# Reading a nanobody interface, swap by swap

Our target is a phosphotyrosine protein phosphatase I domain-containing protein from unclassified Bdellovibrionales: MKGILFLCVENHARSQMAEGLARHFLGHQNDIYSAGSKPAKRVHPMATAVMAEIGIDISGQYPKSIDTIDLSKIQLIVTLCADEECPKIPSKIRHERWAISDPSYNAKEQTNEQIRKFRKIRDSLRQLVLNLRAADQVW

Our starting nanobody, numbered sequentially along the chain: EVQLQASGGGLVQAGGSLRLSCAASRSIAGSYLNGWYRQAPGKQRELVASIFRGGITLYPDSVKGRFAISRDNAENTVYLQMNSLKPEDTAVYYCNTELDEDNEFWGQGTQVTVSS

Backbone model:
């Protein structure tokens, strides 16, 4: 198994956390990428913080355009869009959809509610990444 | 624009304590978050403490229980209390302020060296 691409619109929260988790749990046997169709300026600081709580450092990661990814190296694309328009992907690359709401969508939330939402999404992504590892490269 | 000055680093023996300070040039009351990061030679910068608006703090497991971040809005200063220091904590420590999700500012680093 070679390349896995995690894809969302802004590449600043969901796909960054997924990249960090996948590098941690799958990085020994896989090349891990993330990208967005409209990348943000920086990784969302709450994503960095909740990932650090579980010992995974993503502070060196950065948002990037899907156009910078060499898709010939990618065997699996995972899209994380729930309510927004997903970037289109080549039909010949294996695709999984993990429909996860953007945790930064409601910027007017109280900080403690934002933290809870980021933690919940982090924990959901962790389980989904572990499920990929347990599937033992069937894709 | 917010200017940040980190200070309080130095040489300390393992098991010792240091308190880092990050003084801001303007009010940081109501900032979205303040953070402390560190970077050891040859390694990437990593987050070691965050304090969010409302006072909620988050830490990675490697420092949890040993490090404590706090903020003094009256003095426009963020602190990092580091206890039970280990040689693995040796790094340059940087602070930042995020006024909102789009406006971040960084201080220059302060060296912390922990001898065995």
């Amino acid at each position: 198994m070679k390349g896995i691409l995690f894809l969302c619109v802004e590449n600043h929260a969901r796909s960054q956390m997924a990249e960090g988790l996948a590098r941690h749990f799958l990085g020994h046997q896989n090349d891990i990428y993330s990208a967005g169709s409209k990348p943000a300026k920086r990784v969302h600081p709450m994503a960095t913080a909740v990932m650090a709580e579980i010992g995974i450092d993503i502070s060196g990661q950065y948002p990037k355009s899907i156009d910078t990814i060499d898709l010939s190296k990618i065997q699996l694309i995972v899209t994380l869009c729930a309510d927004e328009e997903c970037p289109k992907i080549p039909s010949k690359i294996r695709h999984e959809r993990w429909a996860i709401s953007d945790p930064s969508y409601n910027a007017k939330e109280q900080t403690n509610e934002q933290i809870r939402k980021f933690r919940k999404i982090r924990d959901s992504l962790r389980q989904l990444v572990l499920n990929l590892r347990a599937a033992d490269q069937v894709w | 624009e917010v200017q940040l000055q980190a200070s309080g680093g130095g040489l300390v023996q393992a098991g010792g304590s240091l308190r880092l300070s990050c003084a801001a040039s303007r009010s940081i009351a109501g900032s979205y978050l303040n953070g402390w990061y560190r970077q050891a030679p040859g390694k990437q910068r990593e987050l070691v403490a965050s304090i969010f608006r409302g006072g909620i703090t988050l830490y990675p497991d490697s420092v949890k229980g040993r490090f404590a971040i706090s903020r003094d809005n009256a003095e426009n200063t963020v602190y990092l209390q580091m206890n039970s220091l280990k040689p693995e904590d040796t790094a340059v420590y940087y602070c930042n302020t995020e006024l909102d999700e789009d406006n971040e500012f960084w201080g220059q680093g302060t060296q912390v060296t922990v001898s065995s």

Every structure and outcome here comes from computation rather than measurement.

## CDR2 and CDR3

If we introduce F52Y, what we will see is far looser predicted binding. In the binder's CDR2, F52 nestles against the target's helical residues M46, A49, T111 and I115. With tyrosine, the nanobody cannot be placed reliably, perhaps because this largely nonpolar patch has no room or partner for a hydroxyl. The starting design remains the template, our best design so far.

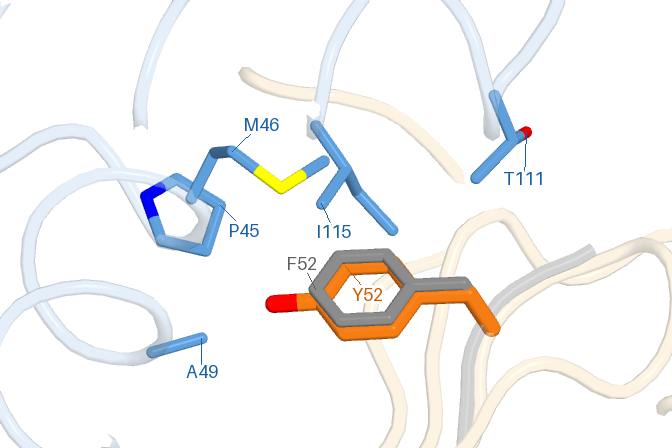
F52Y beside target P45, M46, A49, T111 and I115, with the old side chain gray, the new one orange and the target's residues blue. The close-ups each come from a single predicted structure, whose polar contacts are dashed; the text follows the consensus of the predictions, so the two can differ.

E98D, in CDR3, is a predicted gain for binding. Both acids form a salt bridge with target R42 and rest against target P45. Elsewhere, binder E46 no longer sits near the like charge of target D57. The shorter side chain may let the nanobody settle more comfortably, and D98 enters the template.

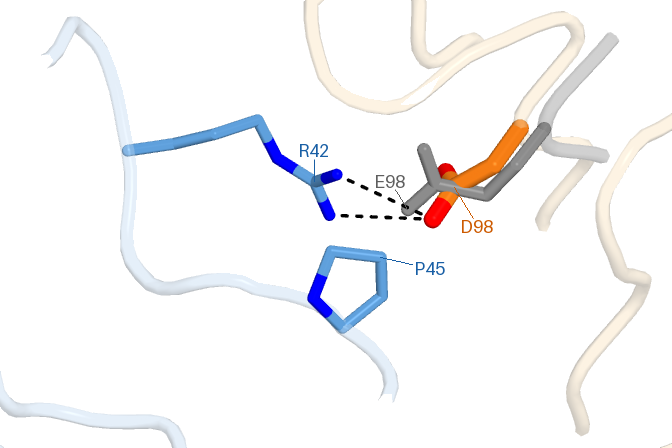
E98D beside target R42 and P45.

L58R in the binder is expected to lower affinity for the target sharply. This CDR2 leucine lies along target A49, V50 and E53. You might imagine arginine pairing with that glutamate, but no dependable complex emerges. The spot probably needs a compact nonpolar side chain, and we keep leucine.

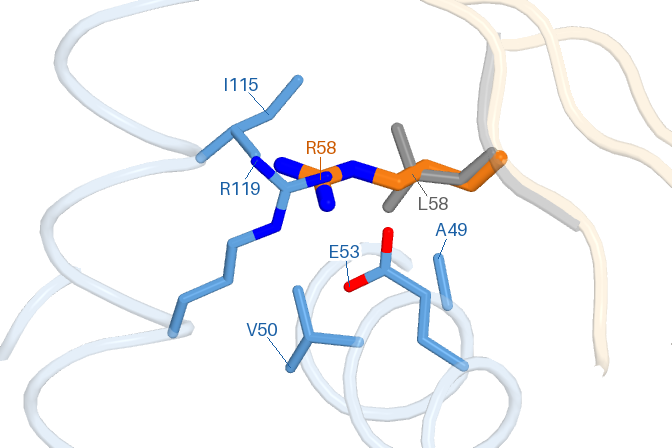
L58R, laid onto the template's pose, with target A49, V50, E53, I115 and R119.

Against the target, D102Q makes for a better predicted binder. Old and new CDR3 side chains both just graze target R42, so the contacts do not explain the gain. We carry Q102 forward.

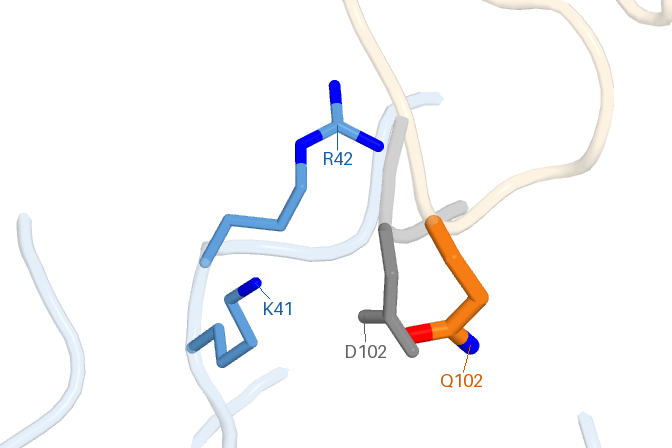
D102Q beside target K41 and R42.

## CDR1 and CDR2 on the target's helices

So, the variant with L33M and I56Q versus the template: the variant is predicted to bind tighter. In CDR1, methionine takes over leucine's contact with target P45. In CDR2, glutamine lies against target T111, N112 and I115, as isoleucine does.

Meanwhile, binder D98 gains contact with target P45, binder N103 gains a hydrogen bond to target K41, and binder R53 loses its backbone hydrogen bond to target T111. We cannot credit either swap alone, and both join the template.

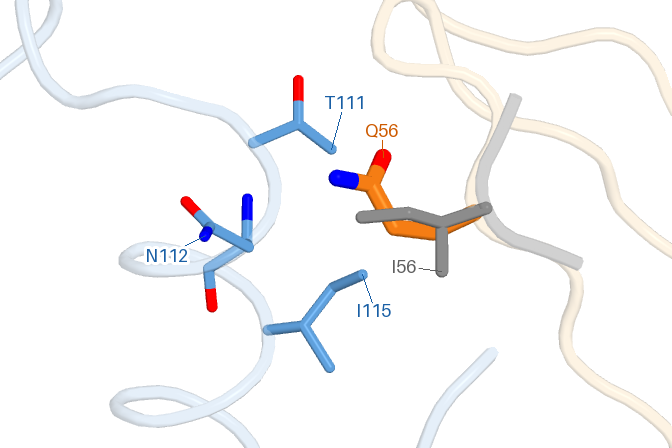
I56Q beside target T111, N112 and I115.

All told, the variant with M33Y and F52T binds the target far more weakly in the prediction. In the template, M33 touches target P45, and F52 meets target M46, A49 and T111. The variant has no trustworthy placement. Tyrosine may crowd the proline, or threonine may leave a gap in place of the ring. Neither swap stays.

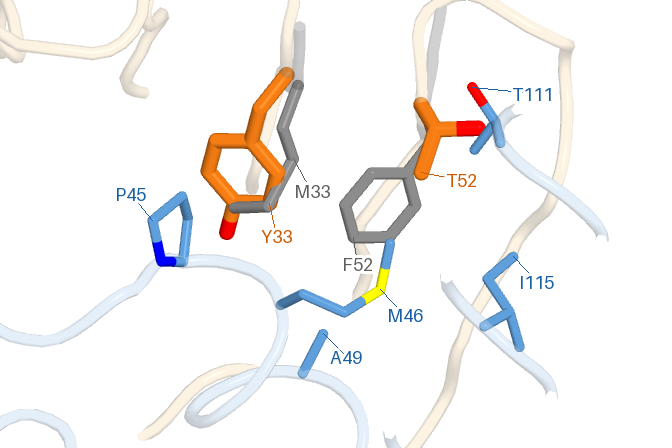
M33Y and F52T, laid onto the template's pose, with target P45, M46, A49, T111 and I115.

If we introduce L58R on this newer template, what we will see is, again, far looser predicted binding. Leucine still covers target A49, V50 and E53, and arginine again leaves the pose uncertain. The repeat suggests a preference of the site itself, and L58 stays.

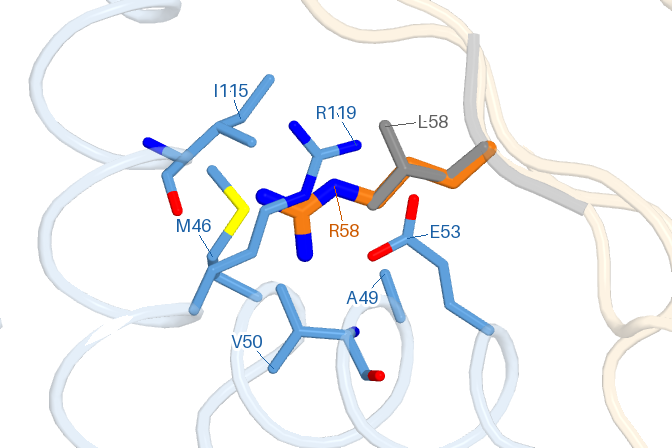
L58R, laid onto the template's pose, with target M46, A49, V50, E53, I115 and R119.

## CDR3 beside the target's R42 loop

E104L is binding-neutral, or nearly so, in the prediction. Leucine still leans on target R42 but gives up glutamate's salt bridge. Among other shifts, binder G54 and Q56 gain hydrogen bonds to target T111, while binder R45 loses one to target S59. The bridge may be dispensable, or the rearrangement may compensate. The template keeps E104.

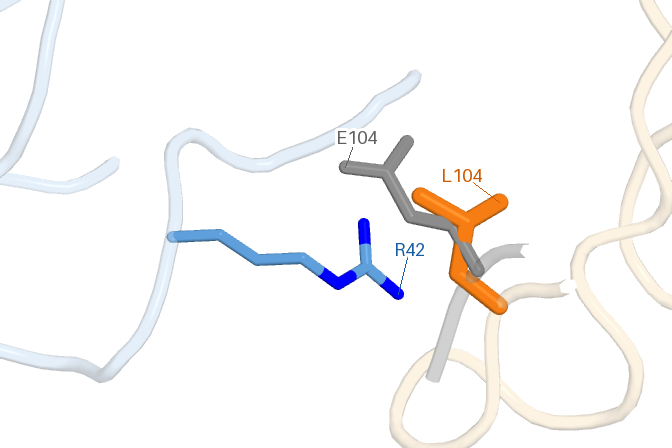
E104L beside target R42.

Q102H in the binder is expected to leave affinity for the target about intact. Glutamine brushes target K41 and R42, histidine brushes only the latter, and binder N103 loses its hydrogen bond to target K41. These peripheral contacts seem to matter little here, and Q102 remains.

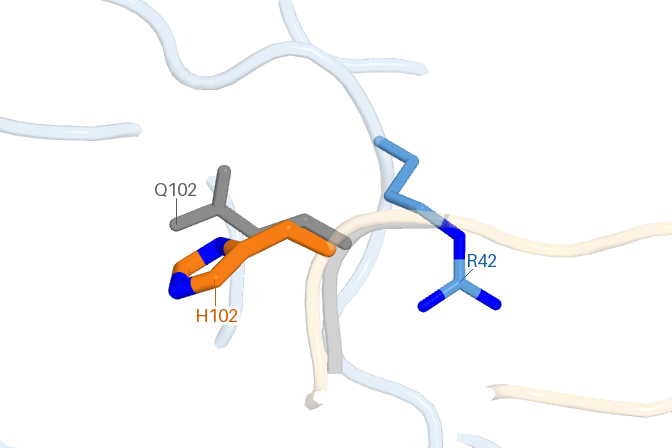
Q102H beside target R42.

## Around the target's P45

Against the target, Y32W with S50N makes for a better predicted binder. In CDR1, Y32 sits against target H44 and P45 and hydrogen-bonds to target Q114. Tryptophan preserves all that and also presses against target M46 and Q114. In CDR2, S50 skims target A49, while asparagine skims target P45 too.

Among other changes, binder F52 regains target I115, and the backbone hydrogen bond to target S59 passes from binder R45 to L47. The broader ring is a plausible explanation, but the swaps arrive together, and we carry both forward.

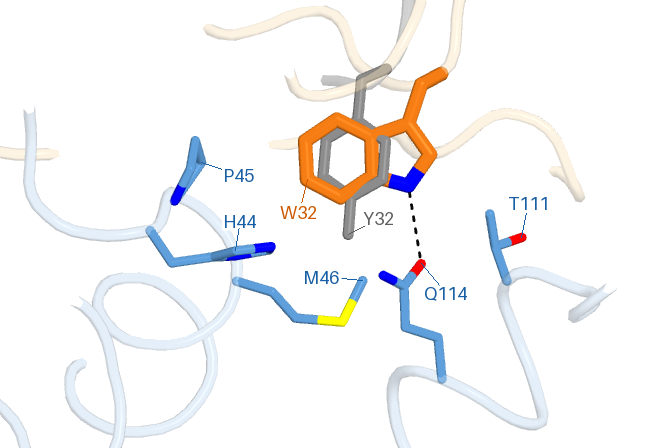
Y32W beside target H44, P45, M46, T111 and Q114.

So, the variant with N50I and Y59R versus the template: the variant is predicted to bind far more weakly. Both CDR2 residues start with only glancing contacts, N50 with target P45 and A49, and Y59 with target A52 and E53. Afterward, there is no convincing pose. Such light contacts do not explain so large a loss, and the template stands.

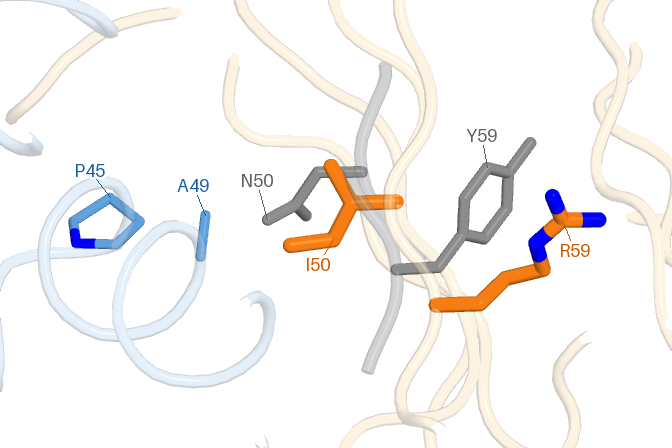
The N50I and Y59R variant, with target P45 and A49.

All told, the W32S variant is modelled to bind the target far more weakly. Tryptophan spans target H44, P45, M46 and Q114, and with serine the nanobody finds no reliable seat. Serine is probably too small to cover that surface or reach the glutamine for a hydrogen bond. We keep W32.

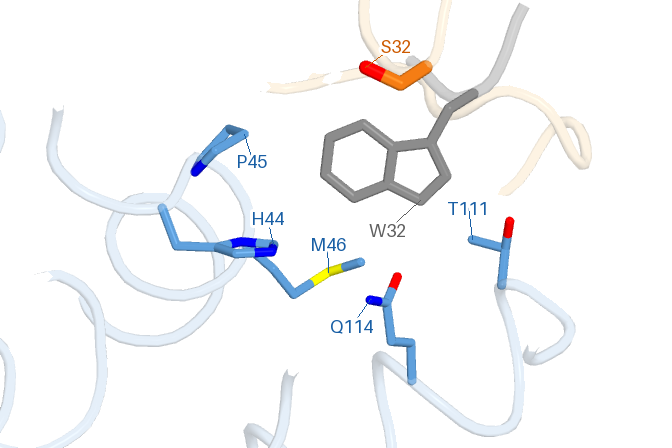
W32S beside target H44, P45, M46, T111 and Q114.

If we introduce N50R, what we will see is far looser predicted binding. Asparagine only just reaches target P45 and A49, yet arginine leaves no credible complex. A long, charged side chain may simply not fit beside this helix, so N50 stays.

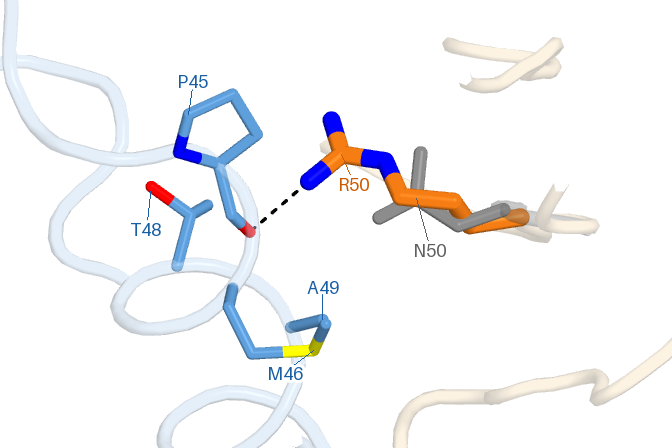
N50R beside target P45, M46, T48 and A49.

D98E is a large predicted loss for binding. Aspartate holds a salt bridge from CDR3 to target R42, while glutamate now leaves the placement in doubt. Remember that glutamate makes this same bridge in the starting design, so the cost of its extra length seems to depend on the surrounding swaps. We keep D98.

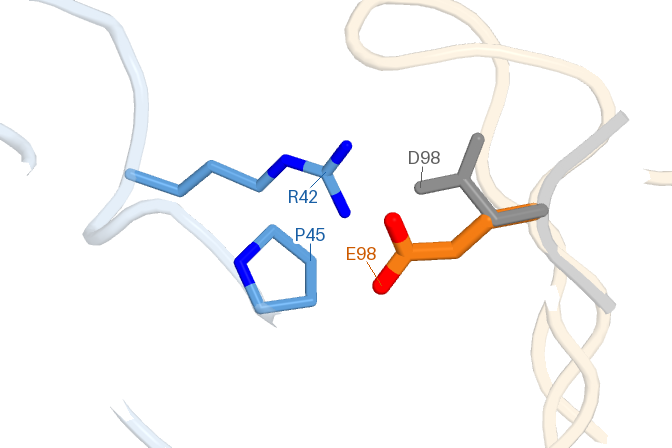
D98E, laid onto the template's pose, with target R42 and P45.

W32Y with R53A in the binder is expected to lower affinity for the target greatly. Tyrosine retains target H44, P45 and the Q114 hydrogen bond, but trades target M46 for T111. At CDR2 position 53, arginine and alanine both merely graze target T111.

Binder F52 also loses target I115, and binder E101 loses its hydrogen bond to target Q114. Those losses may contribute, but we cannot separate the swaps, and neither is kept.

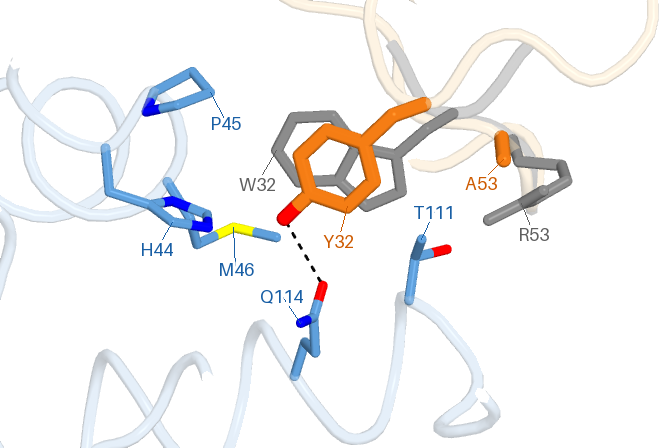
The W32Y and R53A variant, with target H44, P45, M46, T111 and Q114.

## The whole interface

Our best design carries Y32W, L33M, S50N, I56Q, E98D and D102Q. Its interface is modelled with confidence, and it is predicted to bind far better than the start.

Here is its sequence: EVQLQASGGGLVQAGGSLRLSCAASRSIAGSWMNGWYRQAPGKQRELVANIFRGGQTLYPDSVKGRFAISRDNAENTVYLQMNSLKPEDTAVYYCNTDLDEQNEFWGQGTQVTVSS

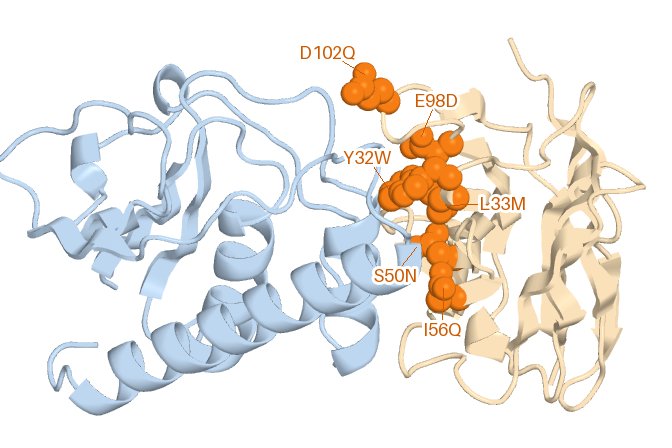
The final complex, with the target pale blue, the binder pale orange and side chains that differ from the start as orange spheres.

So what does this target want? On its helices, the predictions favor nonpolar coverage from the binder: a broad aromatic that can hydrogen-bond at 32, phenylalanine at 52 and leucine at 58. Binder M33, N50 and Q56 fit alongside, though each arrives in a paired swap.

At the target's R42 loop, they favor a short acid at binder position 98, with the unchanged E101 supplying hydrogen bonds nearby. Binder position 102 takes glutamine or histidine, and 104 tolerates leucine.

And they steer us away from serine at binder position 32, tyrosine at 52, arginine at 50 or 58, and the longer acid at 98.